# Mutating a nanobody against a Bacillota rubrerythrin domain

A lone tyrosine was the only aromatic residue in the target site, a mostly helical surface crowded with charged side chains. The target was a rubrerythrin diiron-binding domain-containing protein from Bacillota, and the binder was a 117-residue nanobody.

Target sequence: MYGYMTYTVTPAQLLKAMRGEAEARKYYKQLISMAPNEKEADIIEHFYEDETKHLSKFRMLFEMITGKEPELKNIKSPDFGSYVEGIEQALLDELEAYEFYRDIYLSGNNPLVRDIFLEAFTDENEHAAHLNYLYTKEK

Starting nanobody: QLQLVESGGGLVQAGGSMRLSCAASGFDPDAPMGWHRQAPGKQRELVAKIFVDRTKYDDSVKGRFTISRDNTKNTVYLQMNSLKVEDTAVYYCAARELVNLVFKLYWGQGTQVTVSS

The two are predicted to dock like this:
């Protein structure tokens, strides 16, 4: 508990978060293209929009802290063979992101950082629930 | 600055064809885009939407209208075939974009399409 007043989100954590969000946007774009119907595509479009918003807010924080624009290199392309495999991979990735963002939320007391990461990890958890629903439907 | 500019409207006989174009400036090339229309005294309604490789159409235009996107020009088209008098409206290009951390639907100025009997 001794570190909570000195613990803040770091530029390195923000770059990792932004890279993850940029990769998720690519994943969801491909999944939208592969979706078997409009209802599932619409659900995933919502995820894509949420990831775009997260990326913008993380970029804003990075620029506020560092005074510089972030450079994101080596954004990984999706690598899955089927829609169902992509849904499962995205589900697991969303749960990992959820824990990462929640740790950042819990470890600092800056109101702006907390609000941004609260929104991010609650969105990631909602996405995981929907991805599990989609997986169950299509497996 | 974000700008949507429609072109291609005008007068056409029923049963005819017309192609609308919408040039987008300042938008993410992947932004969801579409066409809406507003007839006199009516609410603006969705006609067609395109995002990624997927398209969606209002039931009243399915099979007659085709939305498409030029990946190199950030331009969206609406090919309108077998036009009916009921298709008479102002047609608006729309795009969805994140600005000031809020997603909003942005509109062009509109182009009049008039279908005569």
């Amino acid at each position: 508990m001794y570190g909570y007043m000195t613990y803040t989100v770091t530029p390195a954590q923000l770059l990792k978060a932004m890279r993850g969000e940029a990769e998720a946007r690519k994943y969801y774009k491909q999944l939208i293209s592969m979706a078997p119907n409009e209802k599932e595509a619409d659900i995933i479009e919502h995820f894509y929009e949420d990831e775009t918003k997260h990326l913008s807010k993380f970029r804003m924080l990075f620029e506020m802290i560092t005074g510089k624009e972030p450079e994101l290199k080596n954004i990984k392309s999706p690598d899955f063979g089927s829609y169902v495999e992509g849904i499962e991979q995205a589900l697991l990735d969303e749960l990992e992101a959820y824990e990462f963002y929640r740790d950042i939320y819990l470890s600092g007391n800056n109101p702006l950082v907390r609000d941004i990461f609260l929104e991010a990890f609650t969105d990631e958890n909602e996405h995981a629930a929907h991805l599990n629903y989609l997986y169950t439907k299509e497996k | 600055q974000l700008q949507l500019v429609e072109s291609g409207g005008g007068l056409v006989q029923a049963g005819g064809s017309m192609r609308l174009s919408c040039a987008a400036s300042g938008f993410d090339p992947d932004a969801p885009m579409g066409w809406h229309r507003q007839a006199p005294g009516k609410q603006r309604e969705l006609v067609a939407k395109i995002f990624v490789d997927r398209t969606k159409y209002d039931d009243s235009v399915k099979g007659r209208f085709t939305i498409s996107r030029d990946n190199t020009k950030n331009t969206v088209y609406l090919q309108m075939n077998s036009l009916k008098v009921e298709d008479t409206a102002v047609y608006y290009c729309a795009a969805r974009e994140l600005v000031n951390l809020v997603f909003k639907l942005y509109w062009g100025q509109g182009t009049q399409v008039t279908v005569s009997s």

Every structure, and the effect of every mutation, was inferred from a computer prediction rather than measured. Residues are numbered sequentially along each chain, not by an antibody scheme. All mutations were in the binder, each made on the parent, meaning the best design up to that point.

At the start, the binder's CDR2 loop laid Phe51 against that tyrosine, target Tyr48, and against target Ile32 and Glu45. Salt bridges linked CDR1 to basic target residues and CDR2 and CDR3 to acidic ones. CDR3 also supplied hydrophobic side chains, including Leu98 against target Thr52 and Lys53.

## Variant 1: p.Asp53Ile

Per the model, p.Asp53Ile probably lowered affinity for the target a great deal. In the parent, CDR2 Asp53 hydrogen-bonded to target Ser33, which an isoleucine side chain cannot do. The variant could not be placed reliably on the target, so either that loss or a distorted loop may have been responsible.

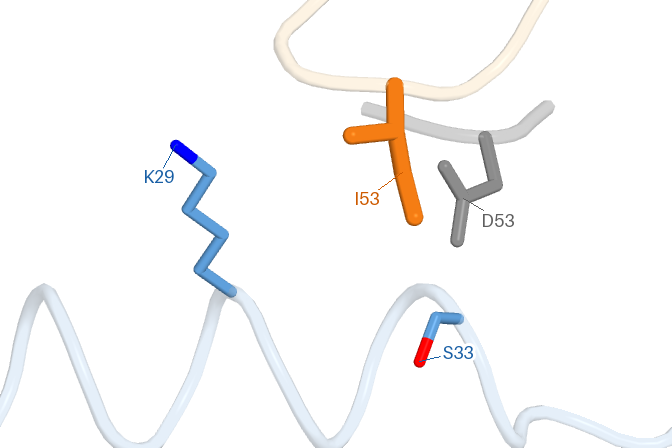
Binder p.Asp53Ile is shown near target Lys29 and Ser33, with the old side chain gray, the new one orange and target residues blue. The close-ups each come from a single predicted structure, whose polar contacts are dashed; the discussion ignores those that don't recur across predictions.

## Variant 2: p.Val52Ala, p.Arg54Pro and p.Leu101Asn

Under p.Val52Ala, p.Arg54Pro and p.Leu101Asn, predicted binding was far worse. CDR2 Arg54 had hydrogen-bonded to the backbone of target Ile32 and Ala35 and paired with Glu38, none of which proline can reproduce. Binder Val52 had rested against target Lys29 and Ile32, and CDR3 Leu101 against target Ser56 and Lys57. No dependable complex emerged, and the mutations' effects could not be separated.

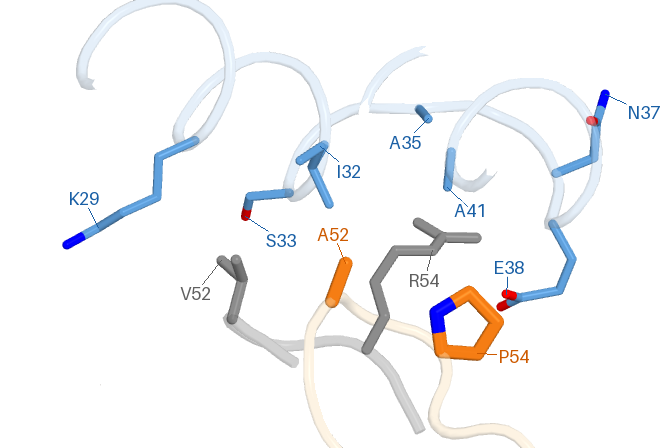
Binder p.Arg54Pro and p.Val52Ala are overlaid on the parent's pose, near target Lys29, Ile32, Ala35 and Glu38.

## Variant 3: p.Asp30Leu and p.Phe103Lys

In the prediction, p.Asp30Leu with p.Phe103Lys rendered the binder much less sticky toward the target. CDR1 Asp30 had formed a salt bridge with target Lys29, while CDR3 Phe103 had covered target Glu49, Thr52 and Lys53. Leucine removed a complementary charge, and lysine may have brought a repelling one near Lys53, but the binding position was too uncertain to tell.

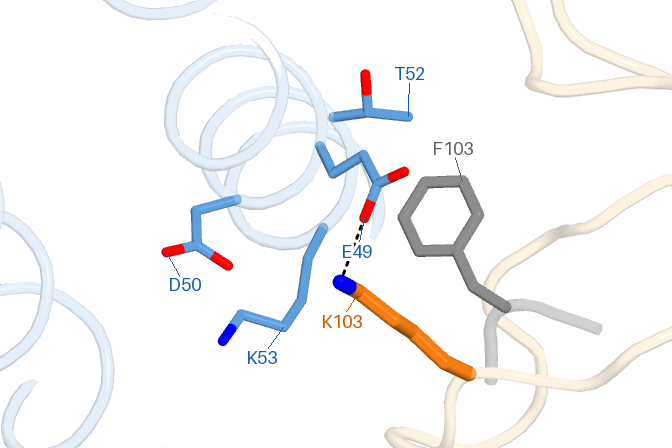
Binder p.Phe103Lys is shown with target Glu49, Asp50, Thr52 and Lys53.

## Variant 4: p.Arg54Tyr and p.Arg96Tyr

The modelled grip of the p.Arg54Tyr and p.Arg96Tyr variant loosened sharply. Binder Arg54 had paired with target Glu38, and CDR3 Arg96 with target Glu49. Tyrosine is neutral and cannot sustain either salt bridge. The model found no convincing placement, leaving each mutation's share unknown.

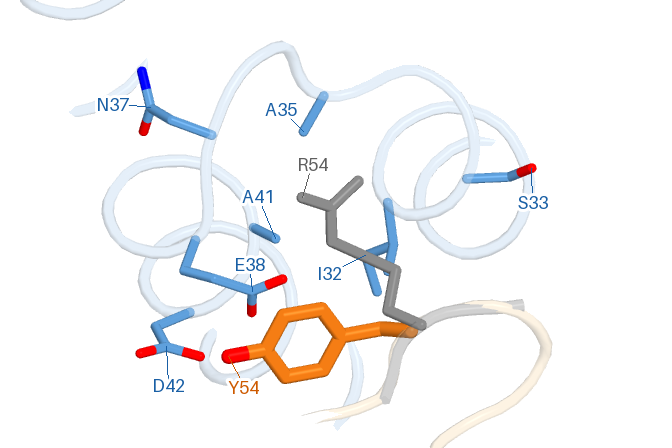
Binder p.Arg54Tyr is overlaid on the parent's pose, near target Ile32, Ala35, Glu38 and Ala41.

## Variant 5: p.Arg96Glu and p.Phe103Asp

Per the model, p.Arg96Glu with p.Phe103Asp probably left affinity about the same. Binder Glu96 lost the bridge to target Glu49, and Asp103 kept only target Thr52 among the phenylalanine's neighbours.

The nanobody also shifted. Its Asp28 switched from target Arg25 to Lys29, its Val52 reached target Ser33 as its Asp53 let go, and its Arg54 traded packing against target Ile32 for Asp42. These new contacts may have offset the losses. The starting design remained the parent.

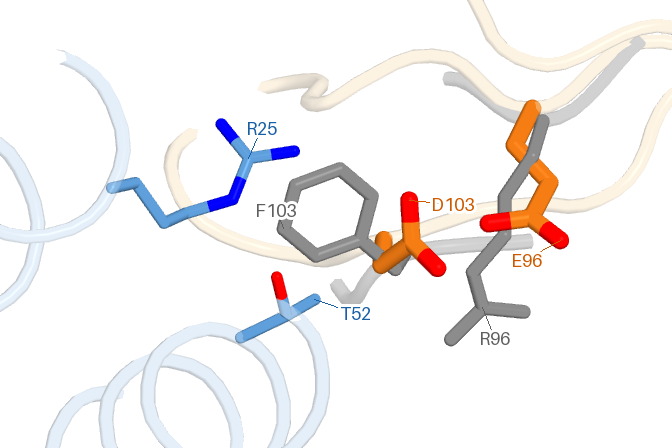
Binder p.Phe103Asp and p.Arg96Glu are shown with target Arg25 and Thr52, the parent overlaid on the new pose.

## Variant 6: p.Lys49His and p.Thr55Lys

Under p.Lys49His and p.Thr55Lys, computed binding was much worse. In CDR2, Lys49 had bridged to target Glu45, whereas Thr55 only grazed target Glu38. Histidine is shorter than lysine and mostly uncharged, so losing that bridge was a plausible cause. Without a trustworthy structure, harm from the new lysine could not be excluded.

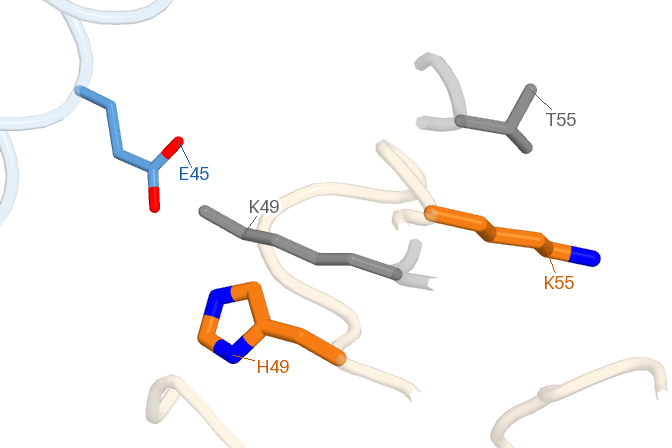
Binder p.Lys49His and p.Thr55Lys are shown with target Glu45.

## Variant 7: p.Asp30Asn

As modelled, p.Asp30Asn made the binder far less sticky, leaving no well-defined complex. Asparagine is nearly the same shape as aspartate but lacks its charge, which made this an unusually clean comparison. It suggested that the salt bridge to target Lys29 mattered, consistent with the earlier variant that had leucine here.

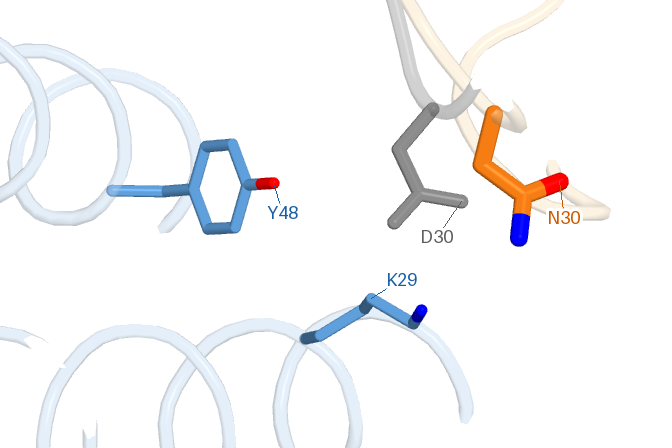
Binder p.Asp30Asn is overlaid on the parent's pose, near target Lys29 and Tyr48.

## Variant 8: p.Arg54Ala and p.Phe103Leu

With p.Arg54Ala and p.Phe103Leu, the predicted grip loosened. Alanine lacks the reach and charge that had tied binder Arg54 to the target's backbone and Glu38. Leucine kept position 103 hydrophobic but offered less surface for target Glu49, Thr52 and Lys53. Either could have contributed, and the new contacts were not resolved.

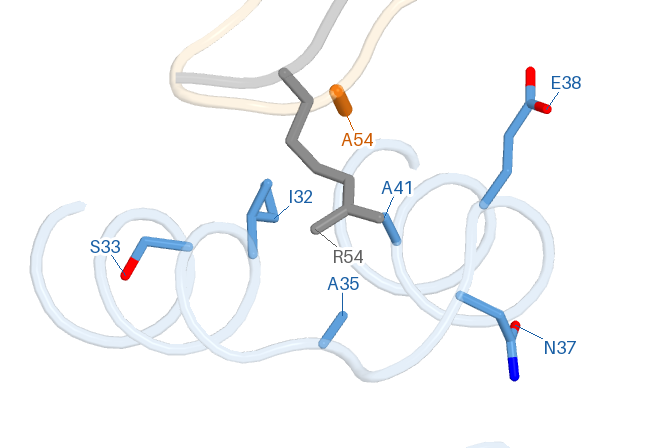
Binder p.Arg54Ala is shown with target Ile32, Ala35, Glu38 and Ala41.

## Variant 9: p.Phe51Asn and p.Leu101Tyr

According to the model, p.Phe51Asn with p.Leu101Tyr probably cut affinity severely. A small polar asparagine would be a poor substitute for the ring lying across target Ile32, Glu45 and Tyr48. However, tyrosine also added bulk and a hydroxyl where binder Leu101 had met target Ser56 and Lys57. No reliable pose was available to distinguish these explanations.

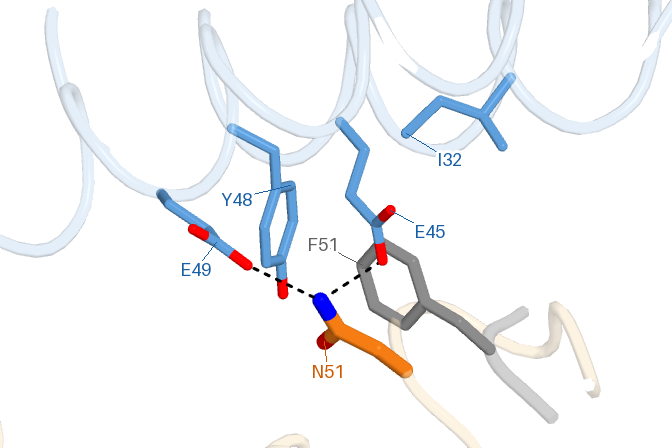
Binder p.Phe51Asn is shown with target Ile32, Glu45, Tyr48 and Glu49.

## Variant 10: p.Lys56Arg and p.Leu101Phe

Under p.Lys56Arg and p.Leu101Phe, predicted binding was better, and this variant became the parent. CDR2 Lys56 had only brushed target Asp42, but arginine formed a salt bridge with it and leaned against target Glu38. Binder Phe101 kept target Ser56 and Lys57 and extended to Met60, whose sulfur-containing side chain suits an aromatic ring.

Binder Arg54 also gained a hydrogen bond to the backbone of target Asn37. Both mutations enlarged a side chain while preserving its general character, and either or both may have supplied the gain.

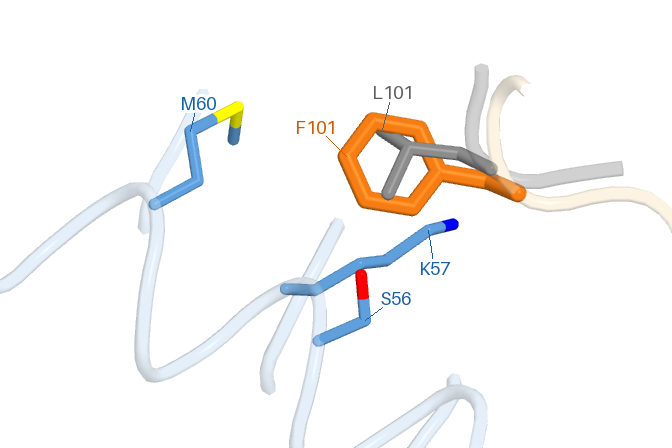
Binder p.Leu101Phe is shown with target Ser56, Lys57 and Met60.

## Variant 11: p.Arg56Tyr and p.Phe101Leu

In the model, p.Arg56Tyr with p.Phe101Leu left the binder much less sticky than its new parent. Binder Tyr56 still touched target Glu38 but lost the Asp42 bridge, and Leu101 retained only target Lys57. New bridges from binder Lys49 to target Glu38 and Asp42 apparently did not compensate. Both positions had again changed together, so neither was isolated.

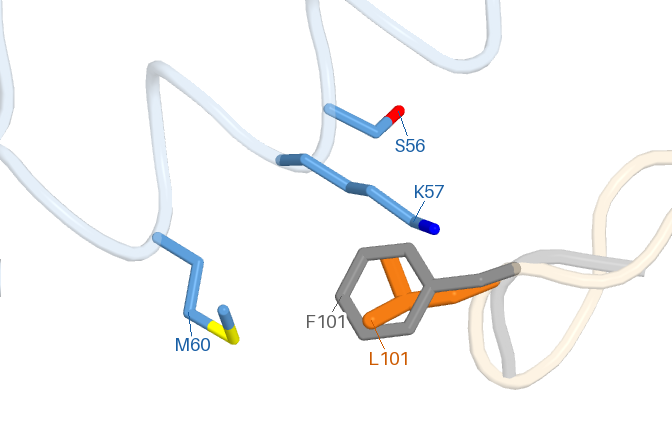
Binder p.Phe101Leu is shown with target Ser56, Lys57 and Met60.

## Variant 12: p.Arg54Ser

The computed grip of the p.Arg54Ser variant loosened. Arginine had hydrogen-bonded to the backbone of target Ile32, Ala35 and Asn37, lain against Ile32, Ala35 and Ala41, and paired with Glu38. Serine merely skimmed Ile32 and Ala41. Elsewhere, binder Lys49 gained a bridge to target Asp42, and binder Arg96 lost its packing against target Glu49.

This single mutation isolated the value of Arg54. Where a helix runs into a loop, backbone carbonyls are often exposed, which probably suited arginine's long reach and hydrogen-bond donors.

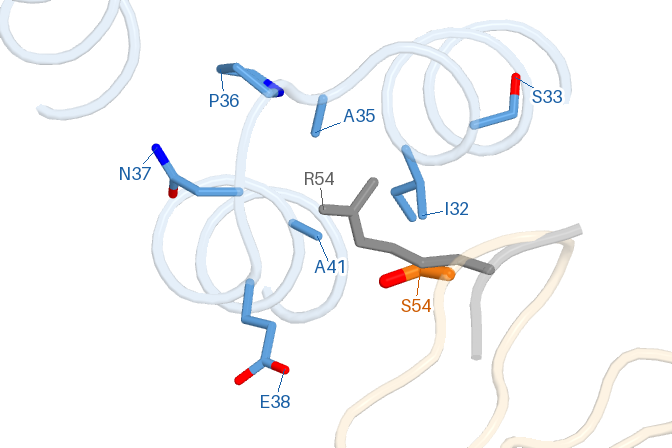
Binder p.Arg54Ser is shown with target Ile32, Ala35, Asn37, Glu38 and Ala41.

## Variant 13: p.Glu97Ala

Per the model, p.Glu97Ala probably boosted affinity, and it was carried into the parent. Neither residue at this CDR3 position made lasting contact with the target, and neighbouring Arg96 lost its packing against target Glu49 while keeping the salt bridge. The contacts therefore did not explain the gain, although altered loop shape or overall charge might have.

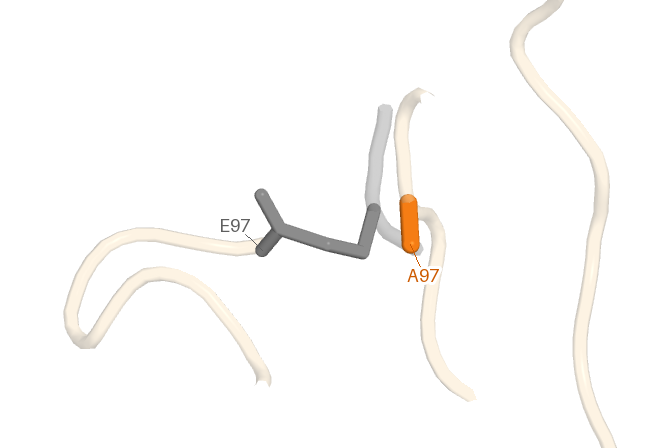
Binder p.Glu97Ala is shown with no target residue close enough to draw.

## Variant 14: p.Arg56Tyr, p.Arg96Glu and p.Phe101Leu

Under p.Arg56Tyr, p.Arg96Glu and p.Phe101Leu, modelled binding was far worse. Binder Tyr56 and Glu96 held no persistent contacts, forfeiting the bridges to target Asp42 and Glu49. The nanobody moved, and its Leu101 landed on target Leu72.

The bridges from binder Asp28 to target Arg25 and binder Lys49 to target Glu45 also broke, as did the Arg54 hydrogen bond to target Ile32. Fresh packing by binder Phe51 and Val52 seemed insufficient to replace them.

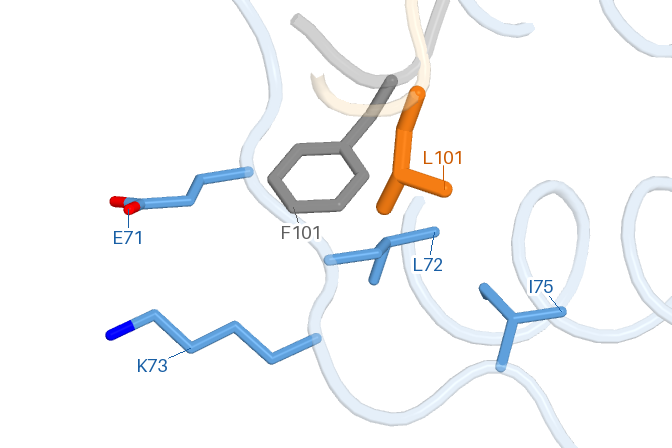
Binder p.Phe101Leu is shown near target Glu71, Leu72, Lys73 and Ile75, the parent overlaid on the new pose.

## Variant 15: p.Pro32Ala, p.Val52Gly and p.Leu105Asp

Together, p.Pro32Ala, p.Val52Gly and p.Leu105Asp rendered the binder stickier in the prediction, and all three passed into the parent. CDR1 Ala32, like the proline before it, only grazed target Glu45. Binder Gly52 gave up most of valine's contact with target Lys29, and CDR3 position 105 had no stable target partner before or after. The contacts offered no explanation, and no single mutation could be credited.

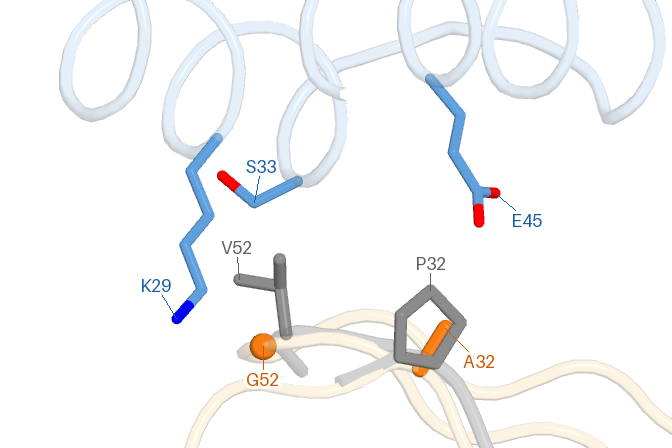
Binder p.Val52Gly and p.Pro32Ala are shown with target Lys29, Ser33 and Glu45.

## Variant 16: p.Arg54Ile and p.Phe103Tyr

The expected grip of the p.Arg54Ile and p.Phe103Tyr variant loosened. Binder Ile54 sat against target Ile32 and Ser33 but lost the backbone hydrogen bonds and the Glu38 bridge, while Tyr103 preserved contact with target Glu49 and Thr52. Binder Arg56 gained a bridge to target Glu45 and Arg96 regained packing against target Glu49, but binder Asp28 released target Arg25. Given the serine result, position 54 was the likelier cause.

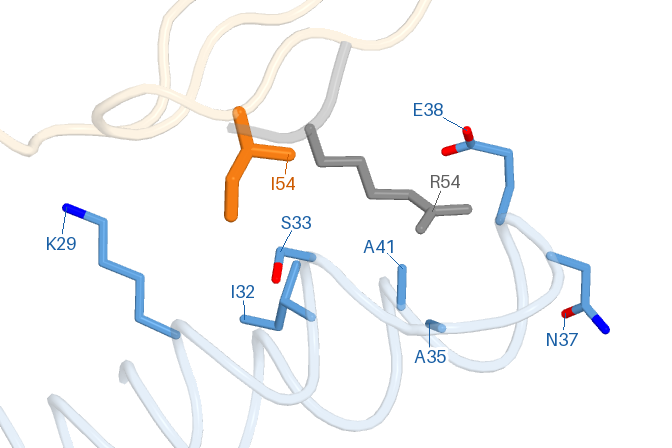
Binder p.Arg54Ile is shown with target Ile32, Ser33, Ala35, Asn37 and Glu38.

## The final design

The best design was variant 15, predicted to bind far better than the start. It carried p.Pro32Ala, p.Val52Gly, p.Lys56Arg, p.Glu97Ala, p.Leu101Phe and p.Leu105Asp.

Final sequence: QLQLVESGGGLVQAGGSMRLSCAASGFDPDAAMGWHRQAPGKQRELVAKIFGDRTRYDDSVKGRFTISRDNTKNTVYLQMNSLKVEDTAVYYCAARALVNFVFKDYWGQGTQVTVSS

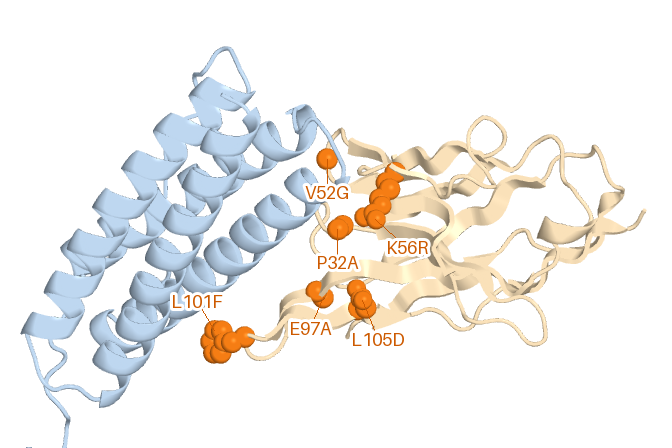
The final complex is shown with the target pale blue, the binder pale orange and side chains that differ from the start as orange spheres.

## What this target wanted from a binder

The predictions favored charges matched to each part of the site. Single mutations gave the clearest support for a negative charge at binder position 30, facing target Lys29, and for arginine at 54, engaging target Glu38 and the nearby backbone. In the confidently modelled final interface, binder Asp28, Lys49, Arg56 and Arg96 also paired with target Arg25, Glu45, Asp42 and Glu49, respectively.

The favored design placed aromatic rings at binder 51, over target Ile32 and Tyr48, and at 101, reaching target Met60, although neither was tested alone. Binder Leu98 and Phe103 covered the area around target Thr52. Positions 96 and 103 seemed more negotiable, having once accepted acidic residues together in a shifted pose. Alanine was favored at binder 97, as was the combination of Ala32, Gly52 and Asp105, for reasons the contacts did not reveal.

The predictions argued against neutralizing binder Asp30, replacing Arg54 or putting isoleucine in place of Asp53. More tentatively, because other mutations came with them, they disfavored giving up the positive charges at 49 and 56 or the aromatic rings at 51 and 101.